# Design review: a minibinder for an Lrp/AsnC ligand binding domain

The target is an Lrp/AsnC ligand binding domain-containing protein from a Chloroflexota bacterium.

Target sequence: MQGAVVFVQMRGAADLAALHKNLHGVANVKEVYMLAGPTDVLCHVEAADMDSVVNAVMAIRRVEGVASTDTRFILSVH

Starting minibinder, 71 residues: SPEDEDTELLKLLLRQILAEVPARAAARRRRVELVEITVKDRPDRFRVSVAIYFEGAPEPEPFDIEVQKPN

The site combines a helical face, spanning target Met50 to Arg62, with a strand running from target Thr69 to Leu75 and a loop bearing Val77. The binder's first helix lies on the helical face, while its first strand pairs with the target strand through backbone hydrogen bonds. In what follows, residues numbered below 50 are the binder's, and the rest are the target's.

All structures and effects on binding described here come from computation, not experiment. Each candidate is compared with the parent sequence, the best design up to that point.

## Leucine in place of Thr38, glutamine in place of Val39

This candidate ranks far worse than the starting design and cannot be placed reliably on the target. In the parent sequence, Thr38 only grazes the site, whereas Val39 pairs its backbone with target Thr71 and rests against Phe73. A polar glutamine beside that ring is the likelier problem, though the swaps are not separated.

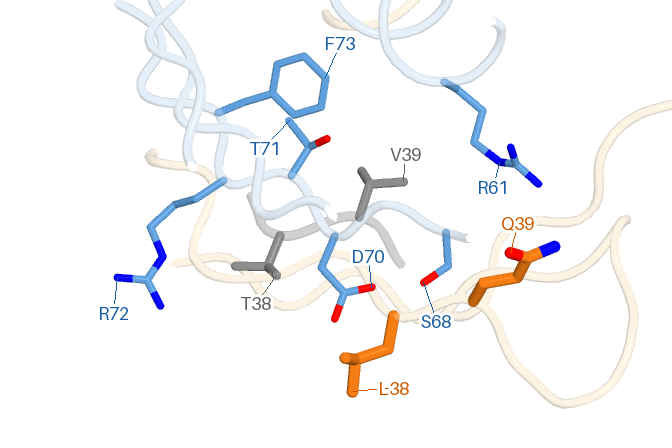
Leu38 and Gln39 overlaid on the parent pose near target Thr71, Arg72 and Phe73, with old side chains gray, new ones orange and target residues blue. In every panel, a dashed line is a polar contact in that particular model; the discussion ignores those that don't recur across predictions.

## Lysine in place of Arg42

The modelled interaction gets weaker. Arg42 forms a salt bridge with target Asp70, but lysine finds no lasting partner. Positive charge alone seems insufficient, perhaps because the bridge needs arginine's reach and broad guanidinium group.

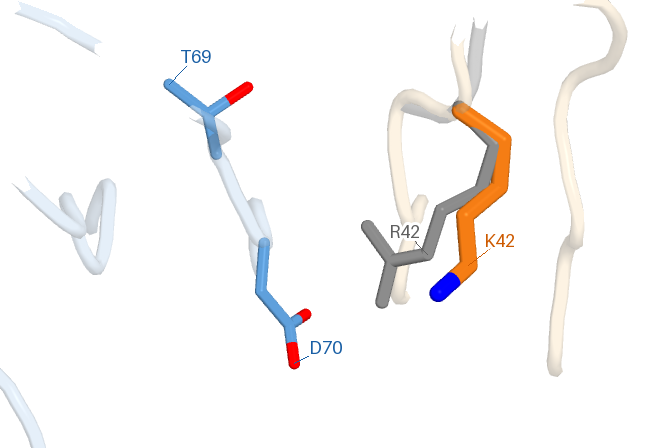
Lysine in place of Arg42, beside target Thr69 and Asp70.

## Alanine in place of Leu18, asparagine in place of Arg42

The pair scores below the parent sequence. Asn42 loses the bridge to target Asp70, which could be explanation enough. Leu18 brushes target Met50, Leu75 and Val77, while alanine skims only Leu75. Nearby packing also shifts, with binder Arg15 leaving Met50, and Val35 and Ile37 settling on Leu75.

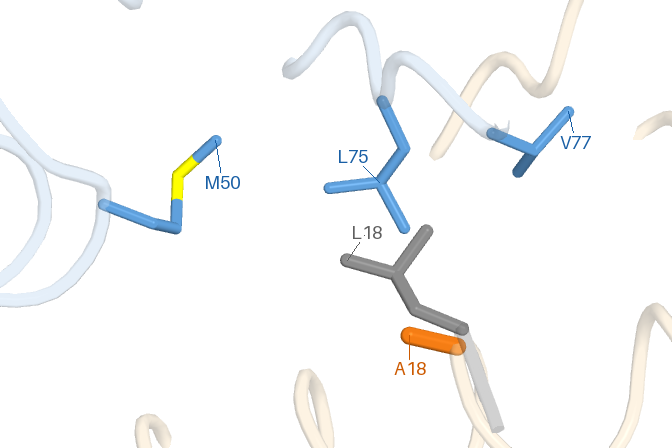
Alanine in place of Leu18, near target Met50, Leu75 and Val77.

## Isoleucine in place of Asp6, valine in place of Ile37

This candidate is predicted to bind more tightly, and both swaps are carried forward. Asp6 hardly reaches target Met58, whereas isoleucine packs against it, a natural match for a nonpolar side chain. Val37 preserves the backbone bond to target Phe73. Elsewhere, Glu3 gains a salt bridge to target Arg61, Leu10 meets Phe73, and Val35 pairs its backbone with Leu75. Covering Met58 plausibly helps, but neither swap is tested alone.

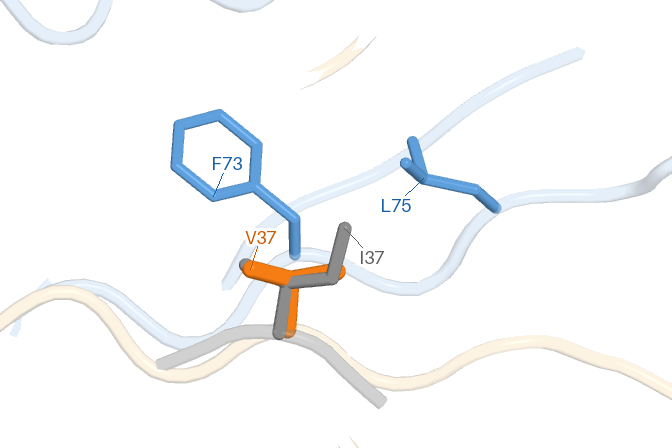
Valine in place of Ile37, beside target Phe73 and Leu75.

## Asparagine in place of Asp41, methionine in place of Arg42

Predicted binding is weaker. In the parent sequence, Asp41 forms a salt bridge with target Arg61 and backbone hydrogen bonds with Thr69 and Asp70, while asparagine merely brushes these residues. Met42 gives up the bridge to Asp70. Neutral side chains appear to serve this charged patch poorly.

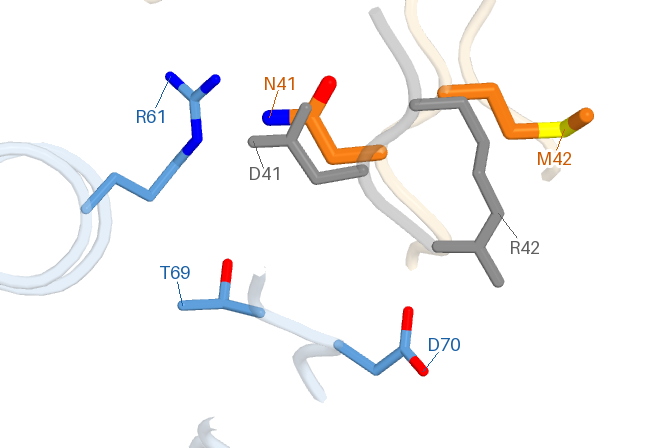
Asn41 and Met42 in place of Asp41 and Arg42, near target Arg61, Thr69 and Asp70.

## Phenylalanine in place of Glu3, alanine in place of Val39

The candidate scores far below the parent sequence, and its binding position is uncertain. Phenylalanine cannot reproduce Glu3's salt bridge with target Arg61, and alanine offers target Phe73 less surface than valine does. Either loss could matter.

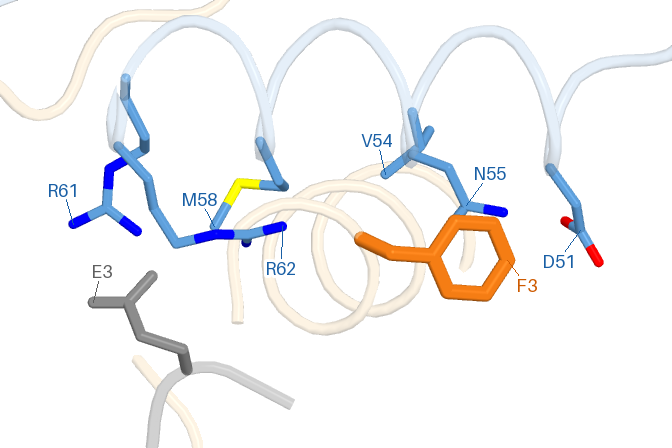
Phenylalanine in place of Glu3, overlaid on the parent pose near target Met58, Arg61 and Arg62.

## Methionine in place of Ile6

The ranking is essentially unchanged, so Ile6 stays. Methionine trades firm packing on target Met58 for glancing contact with Met58 and Arg61, suggesting some latitude in the shape of this nonpolar side chain.

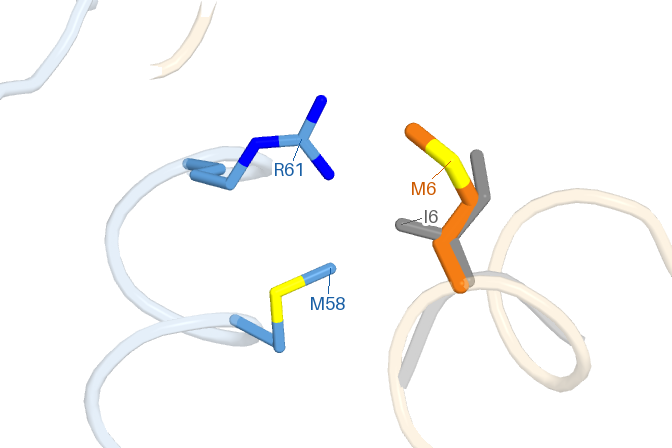
Methionine in place of Ile6, beside target Met58 and Arg61.

## Histidine in place of Lys11

Histidine scores about level with the parent sequence and is not adopted. Like lysine, it lies against target Asp51 and Val54 and hydrogen bonds to Asn55. It adds a hydrogen bond to Asp51, while binder Leu10 shifts from Phe73 to Met58 and Leu18 meets Met50, all without evident net benefit.

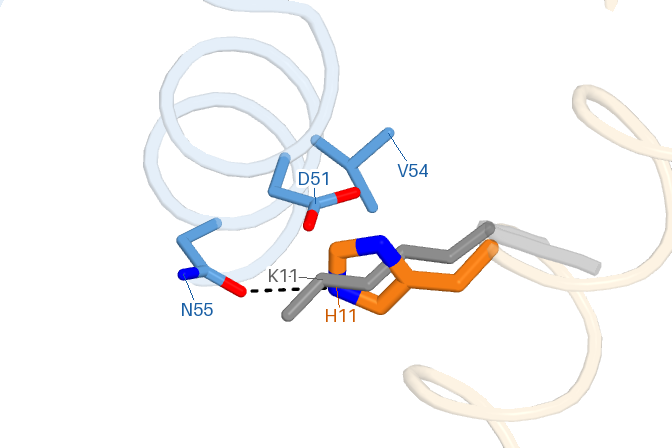
Histidine in place of Lys11, near target Asp51, Val54 and Asn55.

## Tyrosine in place of Leu14

The modelled interaction gets much weaker. Leu14 sits against target Met50 and Phe73, whereas tyrosine keeps Met50 but exchanges Phe73 for Leu75. Binder Leu10, Arg15 and Glu36 also lose packing, suggesting that the bulky ring disturbs the fit well beyond its own position.

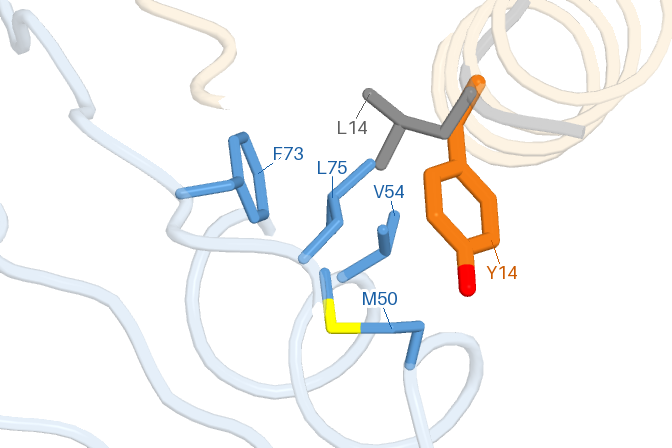
Tyrosine in place of Leu14, among target Met50, Val54, Phe73 and Leu75.

## Tyrosine in place of Val39

This swap ranks far worse. The backbone bond to target Thr71 survives, but the side chain now leans on Thr71 instead of Phe73. Although Val37 picks up Phe73, Asp41 loses its backbone pairing with target Thr69. The space seems better suited to a compact side chain.

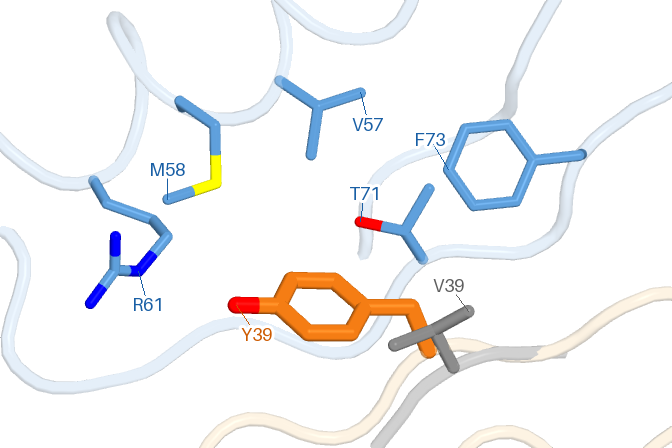
Tyrosine in place of Val39, among target Met58, Arg61, Thr71 and Phe73.

## Glutamate in place of Leu34

Predicted binding stays about the same, and Leu34 is retained. Leucine only skims target Ile74 and Leu75. Glutamate makes fuller contact with Ile74, but binder Glu36 loses its own contact there, so the effects may cancel.

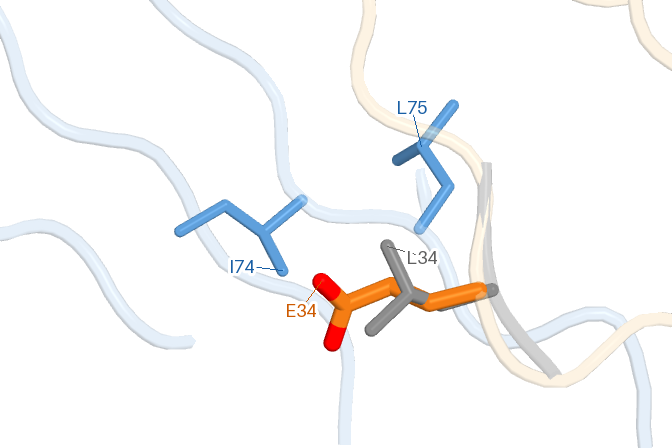
Glutamate in place of Leu34, beside target Ile74 and Leu75.

## Isoleucine in place of both Leu14 and Val32

The candidate is predicted to bind much more weakly. Ile14 still meets target Met50 and Phe73, and Ile32 still meets Val77. Backbone hydrogen bonds from position 32 to target His78 and from Asp41 to Asp70 disappear, as does Leu10's packing on Phe73. Isoleucine's branching near the backbone may fit the helix less well, but the contacts only partly explain so large a drop.

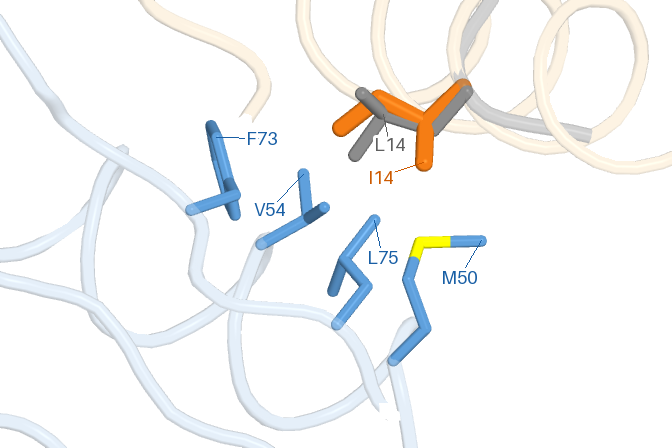
Isoleucine in place of Leu14, among target Met50, Val54, Phe73 and Leu75.

## Valine in place of Leu18, threonine in place of Val39

Together these swaps score far below the parent sequence. Position 18 moves from target Leu75 to Val77, and Asp41 stops packing on target Arg61. Threonine keeps valine's contacts with Thr71 and Phe73, yet brings a hydroxyl into nonpolar surroundings. That may be costly, although the shorter side chain at 18 could share responsibility.

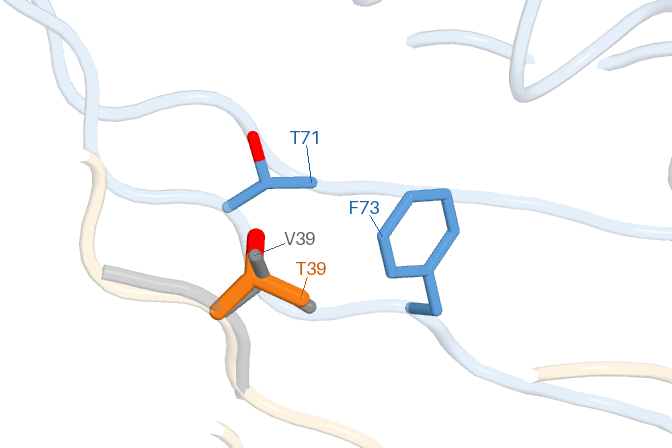
Threonine in place of Val39, beside target Thr71 and Phe73.

## Leucine in place of Arg30, aspartate in place of Thr38

The modelled interaction gets stronger, and both swaps enter the parent sequence. Where Thr38 only grazes target Thr71 and Arg72, aspartate forms a salt bridge with Arg72. The gain comes despite Glu36 losing its packing on Arg72 and Ile74, and Asp41 its backbone bond to Thr69. Position 30 has no persistent target contact before or after, so the new bridge is the likelier cause, though it is not isolated.

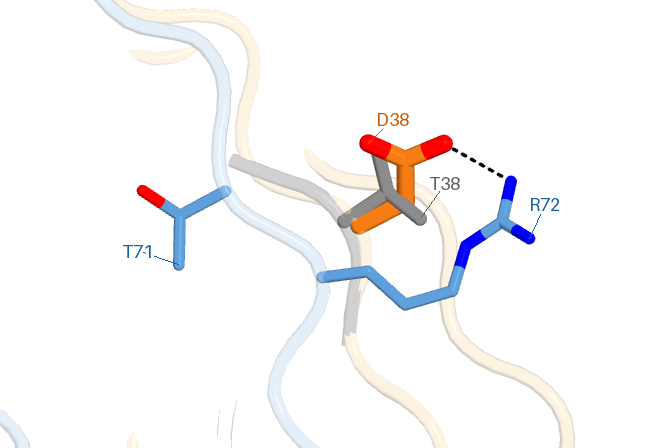
Aspartate in place of Thr38, beside target Thr71 and Arg72.

## Phenylalanine in place of Leu18, lysine in place of Arg42

This combination ranks far worse. Lysine again fails to hold target Asp70. Phe18 lies on target Val77 instead of Leu75, and binder Arg15 comes off Met50. Lysine alone costs less in the starting design, which hints that the aromatic ring adds a penalty.

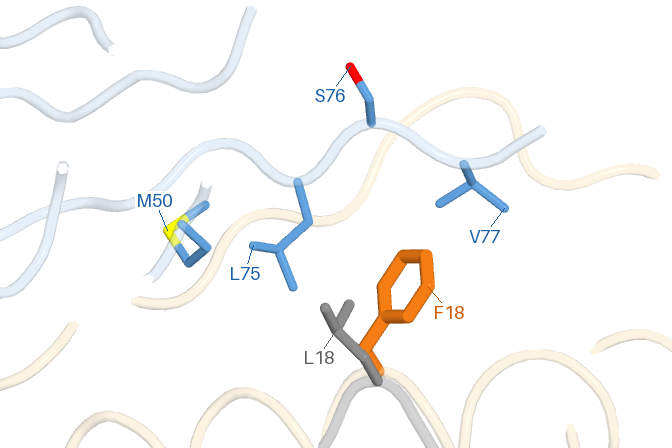
Phenylalanine in place of Leu18, near target Met50, Leu75 and Val77.

## Asparagine in place of Leu14, isoleucine in place of Val35

Predicted binding is far weaker, and no dependable model of the complex emerges. Val35 pairs with target Leu75 through its backbone, which isoleucine could in principle also do. Suspicion falls more on asparagine, a polar substitute for the leucine covering target Met50 and Phe73.

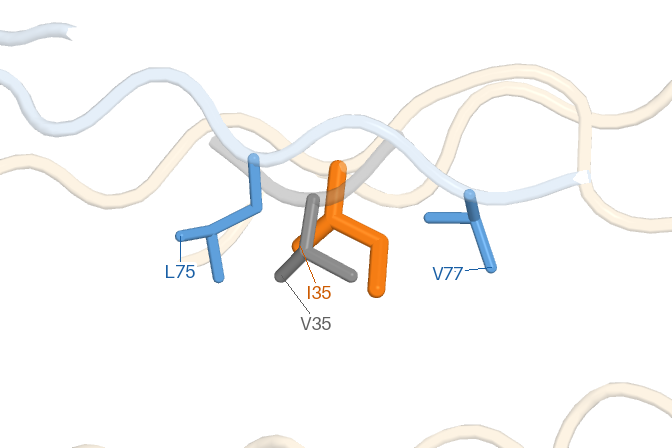
Isoleucine in place of Val35, near target Leu75 and Val77.

## Lysine in place of Pro22

Lysine scores above the parent sequence and is carried forward. Proline makes no lasting target contact, whereas lysine rests against target Val77, presumably through its hydrocarbon stem. Removing proline may also steady the helix. The gain belongs to this swap, whichever mechanism dominates.

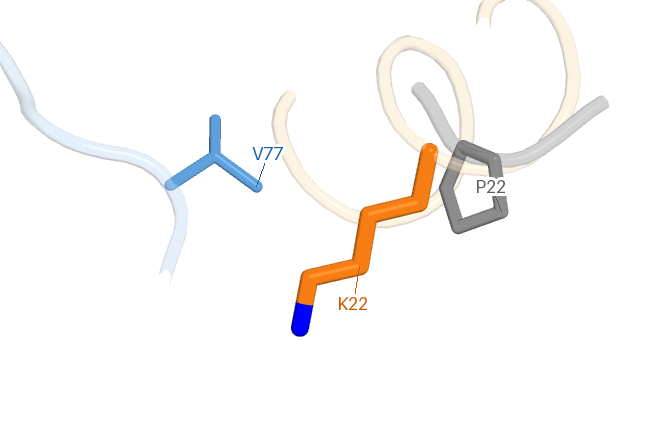
Lysine in place of Pro22, beside target Val77.

## Leucine in place of Lys22, threonine in place of Val39

The candidate ranks far worse, with no trustworthy placement on the target. The swaps alter side chains that rest on target Val77 and Phe73, respectively. A second large loss involving Thr39 points toward its hydroxyl, but another swap accompanies it each time.

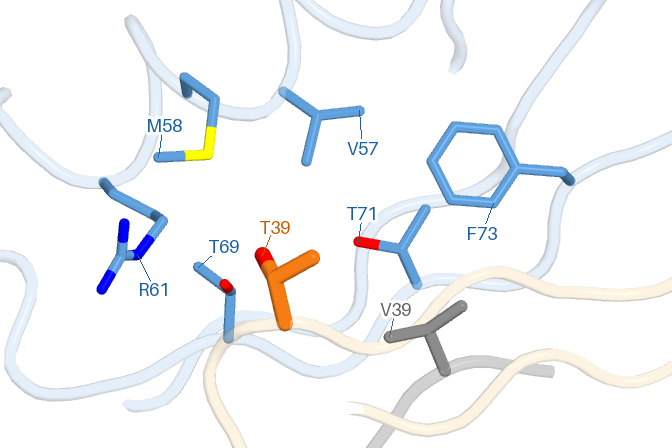
Threonine in place of Val39, overlaid on the parent pose near target Met58, Thr71 and Phe73.

## Tyrosine in place of Glu3, valine in place of Thr7

The modelled interaction holds roughly steady, and neither swap is kept. Tyr3 exchanges the salt bridge with target Arg61 for packing on Met58 and Arg62 and hydrogen bonds to the backbone of Met58 and Ala59. Val7 contacts Met58 as threonine does, and Asp41 gains packing on Arg61. The new contacts may simply offset the lost bridge.

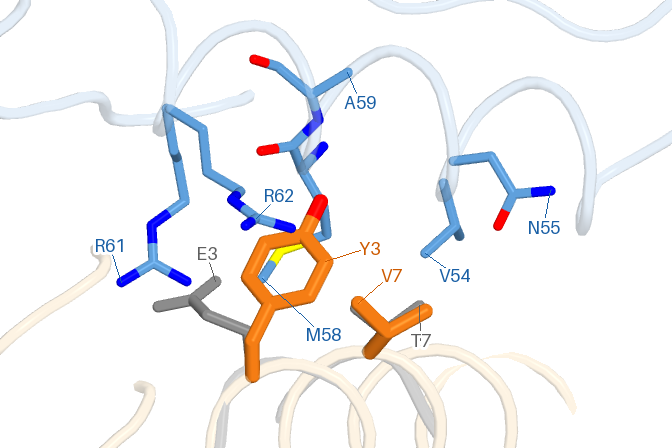
Tyr3 and Val7 in place of Glu3 and Thr7, near target Met58, Ala59, Arg61 and Arg62.

## The resulting design and what the predictions favor

Best design overall: SPEDEITELLKLLLRQILAEVKARAAARRLRVELVEVDVKDRPDRFRVSVAIYFEGAPEPEPFDIEVQKPN

It carries Ile6, Lys22, Leu30, Val37 and Asp38, ranks far better than the start, and has a confidently predicted interface.

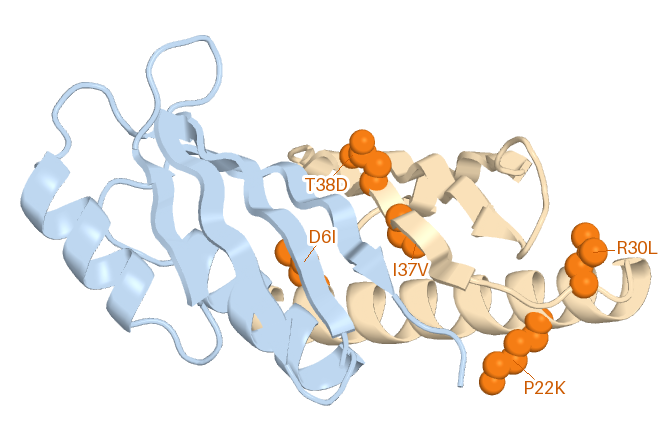
The final complex, with the target pale blue, the binder pale orange and side chains that differ from the start as orange spheres.

The predictions favor a closely fitted nonpolar center, with binder Leu14 against target Met50 and Phe73, and Val39 against Phe73. Every candidate altering either position ranks far worse, although only the tyrosine swaps are tested alone. Around this center, the favored design places Ile6 and Thr7 on target Met58, Leu10 on Val54, Leu18 on Leu75 and Lys22 on Val77. Binder positions 35, 37 and 39 maintain backbone pairing with the target strand.

At the edges, the models favor complementary charges: Glu3 and Asp41 for target Arg61, Asp38 for Arg72, Arg15 for Asp51, and specifically arginine at 42 for Asp70. Binder positions 3, 6, 7, 11 and 34 show room for variation. The predictions argue against bulky or polar side chains at 14 and 39, resizing Leu18, returning proline to 22, and neutralizing 41 and 42, with the caveat that several of these lessons rest on paired swaps.